The target is a copper chaperone from Actinomycetota, or possibly one domain of it.

Target sequence: MRERVLHLKGASDMALKNYTVEGMTCAHCVASVTEEVSEVNGVSAVDVTLESGNVAVSGEGFSDAEIQAAVEEAGYKIVAS

Starting antibody Fv, numbered sequentially along each chain: VH: QVQLVQSGAEVKKPGSSVKVSCKASGGTLNYGLTSWVRQAPGQGLEWMGWILAVQGWTNYAQKFQGRVIITADESSNTAYMELNSLKSEDTAVYYCAKEGRIKRGGGGGRSSRVITIWGQGTMVTVSS VL: DIVLTQTPLSLPVSLGDQASISCRSSQSLLHHNGNNDLHWYLQKPGQSPKLLIYKASNRLSGVPDRFSGSGSGTDFTLKISRVEAEDLGVYFCSQDGFYELLTFGAGTKLELK

Predicted structure:
């Protein structure tokens, strides 16, 4: 019986992560999310695609929980896809 | 902690253009809205437009649509406002102004984004 | 377009007086999240504007507690309980919540009698 091992550690995958953020419809929204996420330790770049709500985060040493907290500080919400 | 320093005063003739610079230090202009606001002598504040530099998006007040161009240069951390076809009524102090974040105590909540950071102003005089 | 109407345009006072400045918006500034996107600035002679009150009623850190903001929707008030010399200047209300536009009131000059 083959054992499936799910590797959830971010260390090997920390170059780029994508998140879907609900409710970004305007420049203020994008500005808020971008700035809050950019200040998370380990984040080196943030790229927002307004049409899809995608937030691409580049860097090393950040966690999903830290990105979620930053998005919530900006007033928005990461949604499961 | 962000500071905005603007270019020096200018004297212009009617029909010419002016380009005012706004250099940031202590933080990047790339994130958050940067606005240009002018004030004619003895008058109130008049918003001209904003830029979101990271996206290259701009929005202009209807009064200035077609005459104003707001740009930003990420490498120099500098925003610019260019006003074309100058008239004597364009004589004013021109400010750049940036949103700052205001965090509430107690955490768990949203920060507010409000213009808190202003440049020192640039006097532009349009006379023949 | 949102219009902000300030009254009075000039407010002569003596030091120690209470001062009250009104800002009326042509449309409601009450967001569905409960915030009012109305802010108050003071501009002293020869200076850039400075934020005092944000979101109708919140004092910025370092602003004395003699300043208070109130109101919701279309009617907003800035009060100064005891005017000091450093409070003299022009007060502007502003909104930044609708149509990705910013609007300023015409200003209220607080000046000595």
């Amino acid at each position: 019986m083959r054992e499936r091992v799910l590797h959830l550690k971010g260390a090997s995958d920390m170059a780029l992560k994508n998140y879907t953020v609900e409710g970004m419809t305007c420049a203020h929204c994008v500005a808020s999310v971008t700035e809050e996420v950019s200040e998370v330790n380990g984040v080196s770049a943030v790229d927002v695609t307004l049409e899809s709500g995608n937030v691409a985060v580049s860097g090393e040493g950040f966690s999903d929980a830290e990105i979620q907290a930053a998005v919530e500080e900006a007033g928005y919400k990461i949604v499961a896809s | 902690q962000v500071q905005l320093v603007q270019s020096g005063a200018e004297v212009k003739k009617p029909g010419s253009s002016v380009k005012v610079s706004c250099k940031a230090s202590g933080g990047t202009l790339n994130y958050g809205l940067t606005s240009w606001v002018r004030q004619a002598p003895g008058q109130g504040l008049e918003w001209m437009g904003w830029i979101l530099a990271v996206q290259g998006w701009t929005n202009y007040a209807q009064k200035f649509q077609g005459r104003v161009i707001i740009t930003a240069d990420e490498s120099s951390n500098t925003a610019y406002m260019e006003l074309n076809s100058l008239k004597s009524e364009d004589t004013a102090v021109y400010y750049c102004a940036k949103e700052g974040r205001i965090k509430r105590g107690g955490g768990g909540g949203r920060s507010s984004r409000v213009i808190t950071i202003w440049g020192q102003g640039t006097m532009v005089t349009v006379s023949s | 377009d949102i219009v902000l109407t300030q009254t009075p345009l000039s407010l002569p006072v003596s030091l120690g007086d209470q001062a009250s400045i009104s800002c009326r918006s042509s449309q409601s500034l009450l967001h569905h999240n409960g915030n009012n996107d109305l802010h108050w600035y003071l501009q002293k002679p020869g200076q850039s504007p400075k934020l005092l009150i944000y979101k109708a009623s919140n004092r910025l850190s370092g602003v004395p507690d003699r300043f208070s903001g109130s109101g919701s929707g279309t009617d907003f008030t800035l009060k100064i309980s005891r005017v000091e010399a450093e409070d003299l200047g022009v007060y502007f209300c502003s909104q930044d919540g609708f149509y990705e536009l910013l609007t300023f009131g015409a200003g209220t000059k607080l000046e000595l009698k």

All structures and effects described here come from a prediction model rather than measurement, and real binding may differ.

## Mutant 1

The starting design, which is the first reference, receives one substitution: VL phenylalanine 98 to histidine. The phenylalanine has no consistent contact with the target.

The change is predicted to be harmless, and the reference is kept. The histidine makes no lasting contact either, which probably explains the indifference.

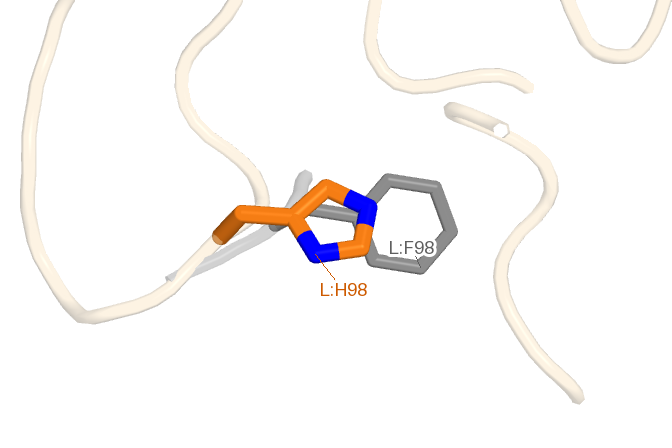
VL phenylalanine 98 to histidine, with no target residue near enough to draw; close-ups show old side chains in gray, new ones in orange and target residues in blue. Dashes in these pictures mark polar contacts in a single prediction; the text goes by what most predictions agree on, which may be fewer bonds.

## Mutant 2

This mutant combines VH tyrosine 31 to histidine, VH arginine 101 to lysine, VH arginine 113 to tyrosine and VL tyrosine 99 to aspartate. VH Tyr31 lies against target Thr34, Glu35 and Ser38. VH Arg101 touches target Glu35 and forms salt bridges with Glu36 and Glu39, while VH Arg113 touches target Ser32 and pairs with Glu35. VL Tyr99 has no stable contact.

The set is predicted to strengthen binding and becomes the reference. VH His31 still meets target Thr34 and Glu35, VH Lys101 keeps both salt bridges, and VL Asp99 makes no contact. VH Tyr113 covers target Ser32, Glu35, Glu36 and Ala74 and hydrogen-bonds to Glu36. A ring spanning two helices is a plausible benefit, but no substitution can be credited individually.

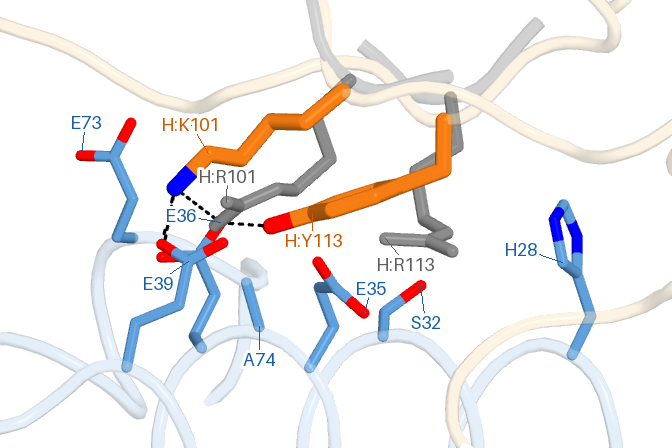
VH arginine 113 to tyrosine and arginine 101 to lysine, with target Ser32, Glu35, Glu36, Glu39 and Ala74.

## Mutant 3

Four VH positions change: leucine 52 to isoleucine, valine 54 to glycine, lysine 101 to glutamine and serine 111 to glutamate. In the reference, VH Leu52 rests on target Val30 and Ala31, and VH Val54 grazes target Thr34 and Val46. VH Lys101 holds its two salt bridges, and VH Ser111 hydrogen-bonds to target Glu73.

The modelled interaction gets much weaker, and the antibody cannot be placed reliably. Removing a positive charge and adding a negative one probably suits this glutamate-rich surface poorly, though lost hydrophobic packing may contribute.

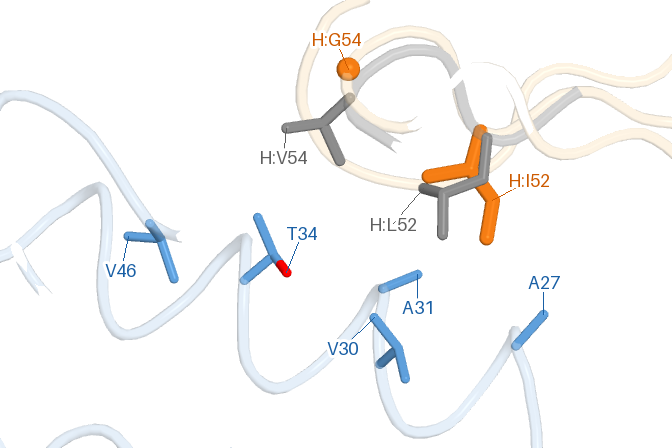
VH leucine 52 to isoleucine and valine 54 to glycine, overlaid on the reference pose near target Val30, Ala31, Thr34 and Val46.

## Mutant 4

The substitutions are VH histidine 31 to glutamine and VH lysine 101 to histidine. The former site contacts target Thr34 and Glu35, and the latter Glu36 and Glu39.

The pair is predicted to be very harmful, leaving no dependable pose. Histidine is shorter than lysine and mostly uncharged, so it is unlikely to sustain the salt bridges. The effect of VH Gln31 cannot be separated.

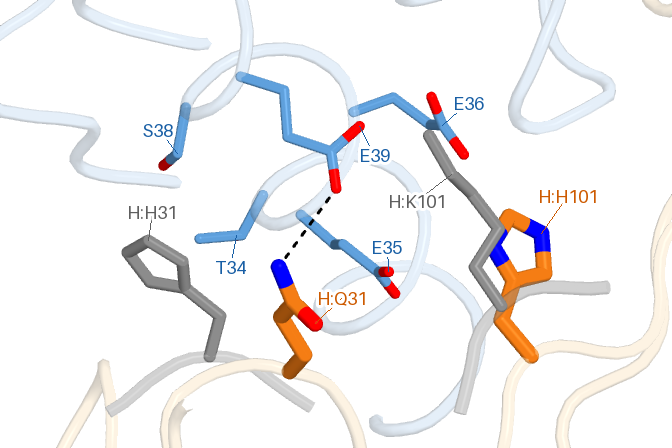
VH lysine 101 to histidine and histidine 31 to glutamine, with target Thr34, Glu35, Glu36, Ser38 and Glu39.

## Mutant 5

In VH, glutamine 55 goes to leucine, tryptophan 57 to tyrosine, lysine 101 to arginine and tyrosine 113 to arginine. VH Gln55 touches target Val30 and hydrogen-bonds to the Val48 backbone, and VH Trp57 covers target Ala27, Val30 and Leu50. VH Lys101 and Tyr113 both engage target Glu36 and its neighbors.

This mutant underperforms badly in silico, and its placement is uncertain. Both arginines form salt bridges in the starting design, so suspicion falls more on CDR-H2, where leucine cannot make the side-chain hydrogen bond and tyrosine offers a smaller ring.

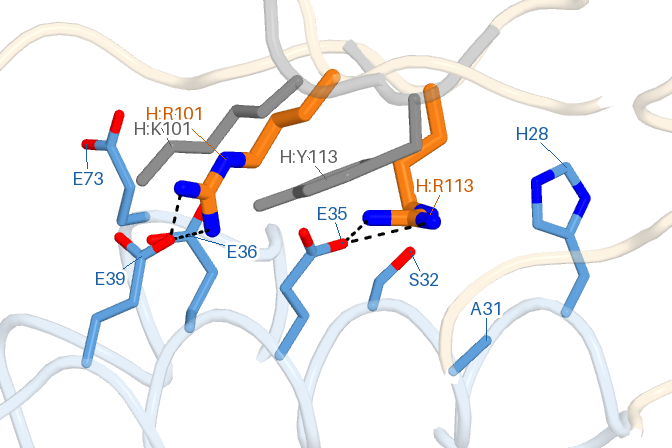
VH tyrosine 113 to arginine and lysine 101 to arginine, with target Ser32, Glu35, Glu36 and Glu39.

## Mutant 6

Two adjacent CDR-H3 residues change, VH glycine 109 to arginine and VH arginine 110 to tyrosine. Both brush target Glu73, and the arginine also skims Glu72 and Gly75.

Predicted binding is essentially unchanged, so the reference stays. VH Arg109 finds no steady partner, and VH Tyr110 settles on target Gly75. Elsewhere, VH Arg104 gains a salt bridge to target Glu73, while VH Gln55 loses its backbone hydrogen bond. Such gains and losses may cancel.

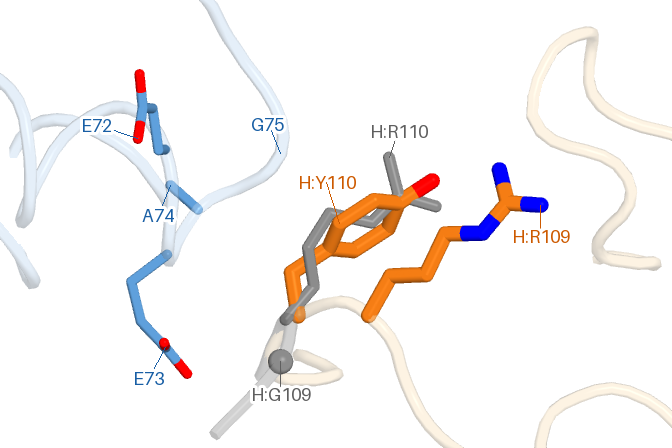
VH arginine 110 to tyrosine and glycine 109 to arginine, with target Glu72, Glu73, Ala74 and Gly75.

## Mutant 7

This mutant carries VH leucine 52 to arginine, VH serine 111 to aspartate, VL aspartate 96 to glutamate and VL glutamate 100 to aspartate. The two VH residues contact target Val30 and Ala31, and target Glu73, respectively. VL Asp96 only grazes target His28, and VL Glu100 lies against target Cys26.

The combination is predicted to weaken binding severely, with no trustworthy pose. A charge on the hydrophobic patch and a carboxylate beside target Glu73 are both plausible causes.

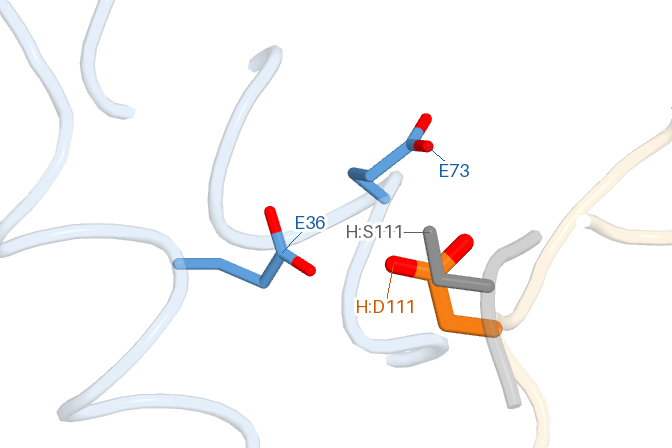
VH serine 111 to aspartate, with target Glu36 and Glu73.

## Mutant 8

VH glutamine 55 to lysine is paired with VL glutamate 100 to serine. The glutamine contacts target Val30 and the Val48 backbone, and the glutamate contacts target Cys26.

The modelled interaction gets weaker. VH Lys55 keeps the backbone hydrogen bond and adds a salt bridge to target Asp47, but leaves Val30. VL Ser100 scarcely reaches target Cys26 and Ala27, and VH His31 loses target Thr34. The lost packing may outweigh the new charge pair.

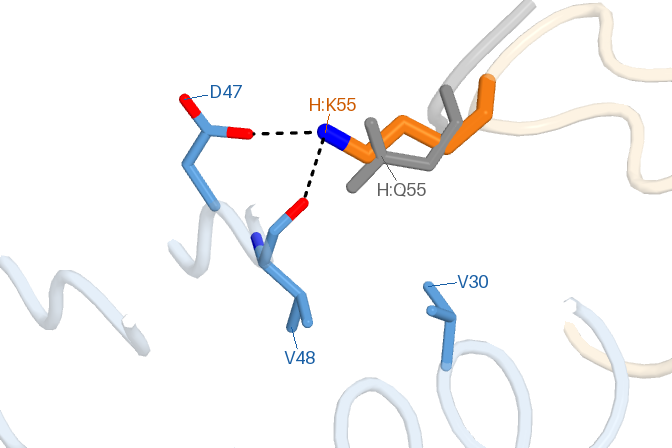
VH glutamine 55 to lysine, with target Val30, Asp47 and Val48.

## Mutant 9

The four VH substitutions are glycine 32 to alanine, leucine 33 to phenylalanine, tryptophan 57 to phenylalanine and glutamate 99 to arginine. VH Gly32 skims target Ala31, VH Leu33 and Glu99 contact target His28, the latter with a hydrogen bond, and VH Trp57 covers the patch around target Val30.

Together they are predicted to be harmful. VH Ala32 grazes target Glu35, VH Phe33 spreads over target Ala27, His28 and Ala31, and VH Arg99 touches target His28 and hydrogen-bonds to Ser32. VH Phe57, however, hardly reaches target Ala27 and Val30 and loses Leu50, suggesting that the smaller ring is one cost.

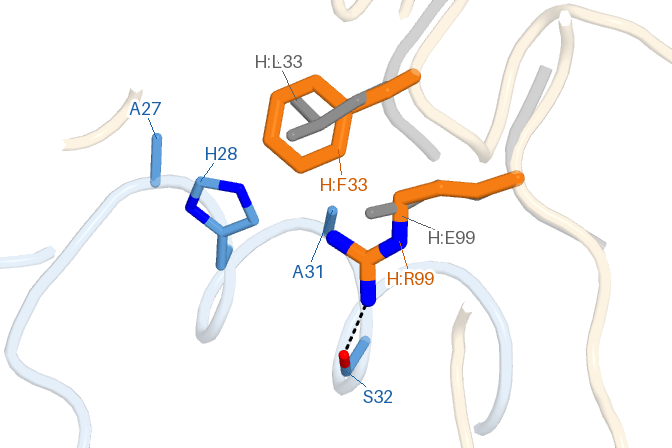
VH leucine 33 to phenylalanine and glutamate 99 to arginine, with target Ala27, His28, Ala31 and Ser32.

## Mutant 10

VH glutamate 99 to arginine is now made alone. The glutamate sits against target His28 and hydrogen-bonds to it.

The mutant outperforms the reference in silico and replaces it. VH Arg99 still touches target His28, hydrogen-bonds to Ser32 and forms a salt bridge with Glu35. Neighboring VH Lys98 also gains a salt bridge to target Glu35. The charge reversal appears to suit this acidic helix, and the other substitutions in mutant 9 probably masked its benefit.

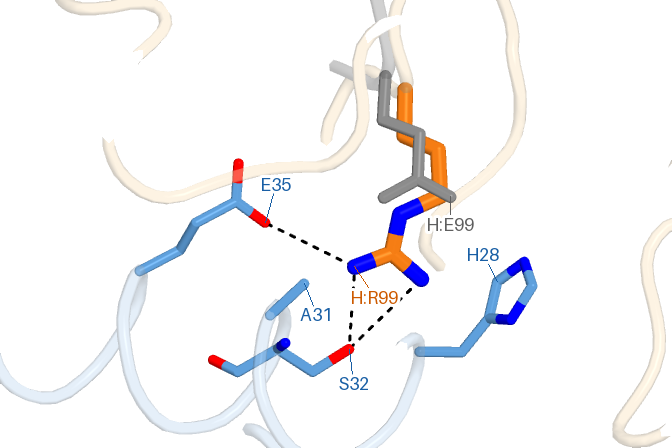
VH glutamate 99 to arginine, with target His28, Ala31, Ser32 and Glu35.

## Mutant 11

The substitutions are VH threonine 58 to isoleucine, VH arginine 99 to glutamate, VH lysine 101 to arginine and VL glutamate 100 to phenylalanine. VH Thr58 has no regular contact, while VH Arg99 and Lys101 together pair with target Glu35, Glu36 and Glu39. VL Glu100 touches target Cys26 and hydrogen-bonds to the Ala27 backbone.

Predicted binding weakens sharply. VH Ile58 makes no contact, and VH Glu99 retains only target His28. VH Arg101 reaches all three glutamates, and VL Phe100 meets target Thr25, Cys26, Ala27 and Leu50 but loses the hydrogen bond. Undoing the VH 99 charge reversal likely explains part of the drop, and the added contacts do not compensate.

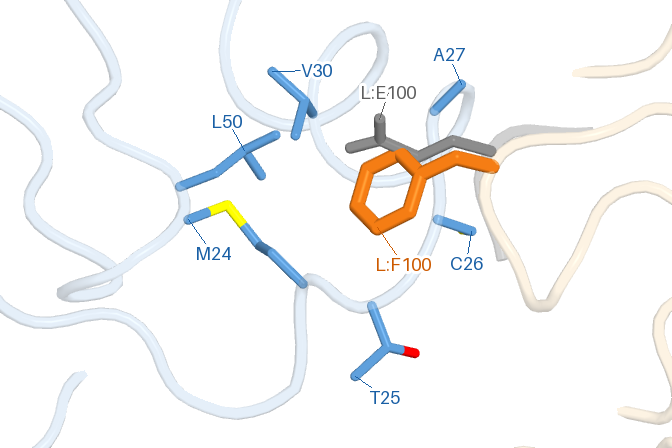
VL glutamate 100 to phenylalanine, with the reference overlaid on the mutant's pose near target Thr25, Cys26, Ala27 and Leu50.

## Mutant 12

Here VH leucine 33 goes to phenylalanine, VH lysine 98 to arginine, VH arginine 99 to phenylalanine and VL phenylalanine 98 to valine. VH Leu33 touches target His28, VH Lys98 pairs with target Glu35, and VH Arg99 contacts both of those and Ser32. VL Phe98 has no steady partner.

The set is predicted to weaken binding. VH Phe33 again broadens its contact, VH Arg98 keeps the salt bridge, and VL Val98 remains unengaged. VH Phe99 touches only target His28, and the loss of polar bonds there is a likely cause.

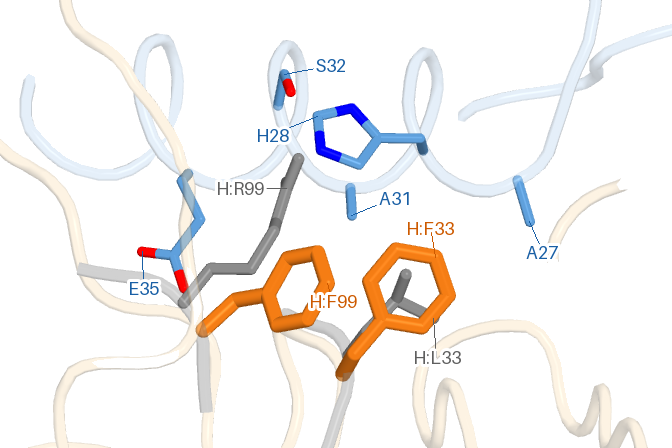
VH leucine 33 to phenylalanine and arginine 99 to phenylalanine, with target Ala27, His28, Ala31, Ser32 and Glu35.

## Mutant 13

This mutant has VH glycine 32 to serine, leucine 52 to phenylalanine, serine 112 to aspartate and tyrosine 113 to arginine. VH Gly32 skims target Ala31 and Glu35, VH Leu52 rests on target Ala27, Val30 and Ala31, and VH Ser112 has no stable contact. VH Tyr113 spans target Ser32, Glu36 and Ala74.

The changes are predicted to be harmless overall, and the reference is retained. VH Ser32 meets target Glu35, VH Phe52 shifts from target Ala27 toward Thr34, and VH Asp112 stays unengaged. VH Arg113 pairs with target Glu36 and Glu39, perhaps offsetting the salt bridge that VH Lys98 loses.

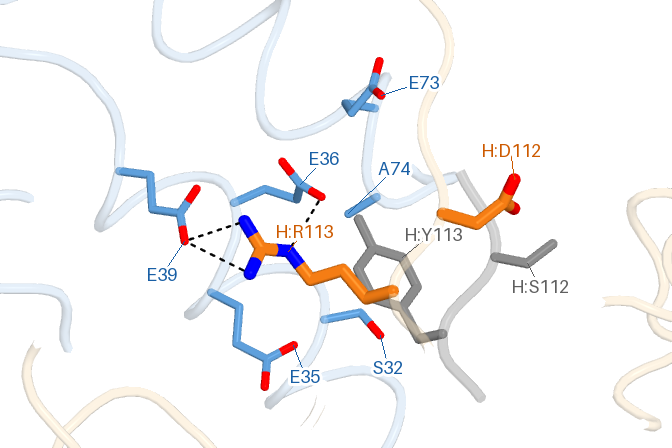
VH tyrosine 113 to arginine and serine 112 to aspartate, with target Ser32, Glu35, Glu36, Glu39 and Ala74.

## Mutant 14

In VH, leucine 33 goes to phenylalanine, arginine 99 to isoleucine, arginine 110 to asparagine and serine 111 to arginine. The original residues contact, in turn, target His28; His28, Ser32 and Glu35; Gly75; and Glu73.

The modelled interaction becomes far weaker. VH Phe33 widens its contact and VH Arg111 pairs with target Glu36 and Glu73, but VH Asn110 makes only glancing contact and VH Ile99 none. VH Lys98 also releases target Glu35. Losing both salt bridges to that glutamate probably contributes.

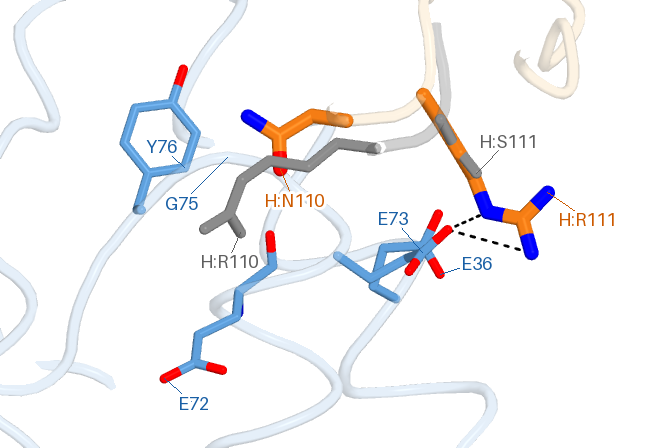
VH serine 111 to arginine and arginine 110 to asparagine, with target Glu36, Glu72, Glu73 and Gly75.

## Mutant 15

VH valine 54 to isoleucine is combined with VL phenylalanine 98 to histidine. The valine just reaches target Thr34 and Val46, and the phenylalanine has no lasting contact.

The pair is predicted to be helpful and is carried forward as the reference. VH Ile54 sits against target Thr34, while VL His98 still makes no contact. Because the VL substitution was neutral in mutant 1, isoleucine's extra carbon closing a small gap is the likelier source of the gain.

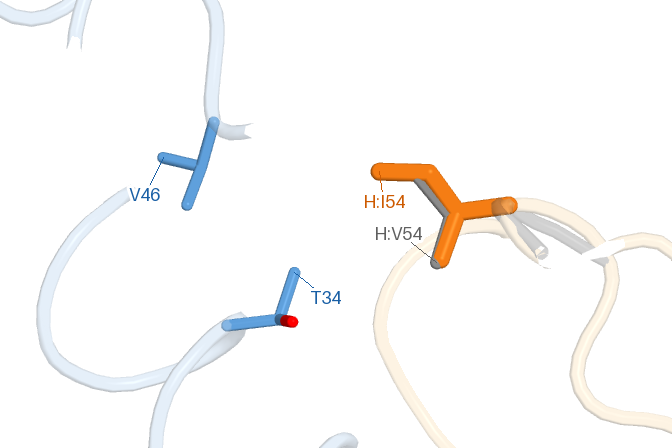
VH valine 54 to isoleucine, with target Thr34 and Val46.

## Mutant 16

The single substitution is VL glycine 97 to leucine, at a CDR-L3 position with no consistent target contact.

It underperforms the reference in silico. The leucine gains no contact, while VL Glu100 loses target Cys26 and the Ala27 backbone, and VH Arg110 loses a hydrogen bond to the target Glu72 backbone. Glycine may permit a loop shape that positions VL Glu100.

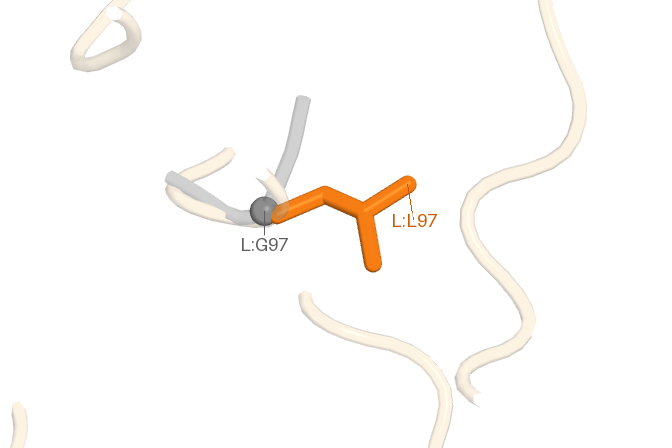
VL glycine 97 to leucine, with no target residue near enough to draw.

## Mutant 17

VH glycine 32 to serine accompanies VL asparagine 35 to aspartate. The glycine lightly touches target Ala31 and Glu35, and the asparagine has no steady partner.

Binding is predicted to weaken. VH Ser32 only grazes target Glu35, and VL Asp35 makes no contact. VH Arg110 loses its backbone hydrogen bond, and VH Lys98 loses its salt bridge, as in mutant 13. The serine may disturb that pairing, but it is not tested alone.

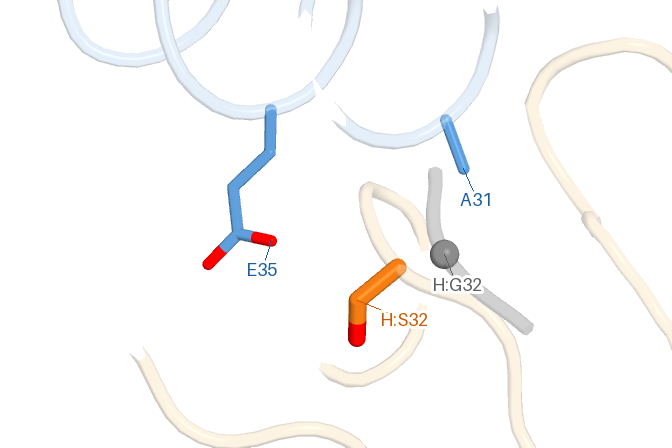
VH glycine 32 to serine, with target Ala31 and Glu35.

## What the predictions favor

Mutant 15 is the best design overall, with a confidently modelled interface and much stronger predicted binding than the start. It carries VH His31, Ile54, Arg99, Lys101 and Tyr113, and VL His98 and Asp99.

Final sequence: VH: QVQLVQSGAEVKKPGSSVKVSCKASGGTLNHGLTSWVRQAPGQGLEWMGWILAIQGWTNYAQKFQGRVIITADESSNTAYMELNSLKSEDTAVYYCAKRGKIKRGGGGGRSSYVITIWGQGTMVTVSS VL: DIVLTQTPLSLPVSLGDQASISCRSSQSLLHHNGNNDLHWYLQKPGQSPKLLIYKASNRLSGVPDRFSGSGSGTDFTLKISRVEAEDLGVYFCSQDGHDELLTFGAGTKLELK

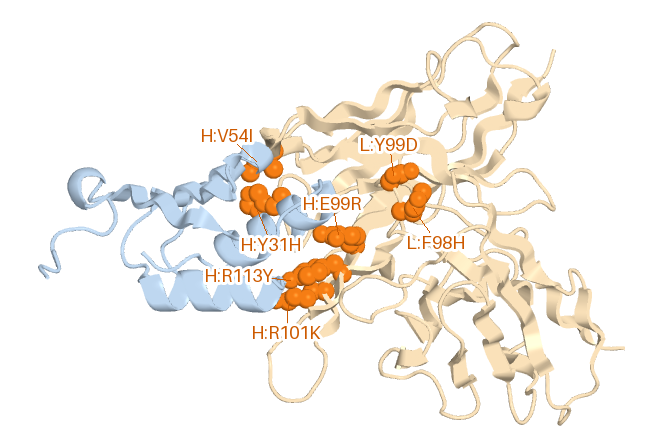
The final complex, with the target in pale blue, the antibody in pale orange and side chains that differ from the start as orange spheres.

The predictions favor long, positively charged side chains facing target Glu35, Glu36 and Glu39, supplied by VH Lys98, Arg99 and Lys101. The evidence is clearest for VH Arg99. Beside these, VH 113 accommodates tyrosine or arginine, and VH Ser111 offers a small hydrogen-bonding partner for target Glu73.

The patch around target Ala27, Val30, Ala31, Thr34 and Leu50 favors hydrophobic cover from VH Trp50, Leu52, Ile54 and Trp57. At the edges, VH His31 hydrogen-bonds to target Ser38, and VH Gln55 and VL Glu100 reach the target backbone at Val48 and Ala27.

The predictions argue against replacing VH Arg99 or placing leucine at VL Gly97. Less certainly, because these changes occur only in combinations, they disfavor neutral residues at VH 101, acids at VH 111, smaller rings at VH 57 and phenylalanine at VH 33. Extra contacts do not reliably improve predicted binding when existing salt bridges, hydrogen bonds or packing are lost along the way.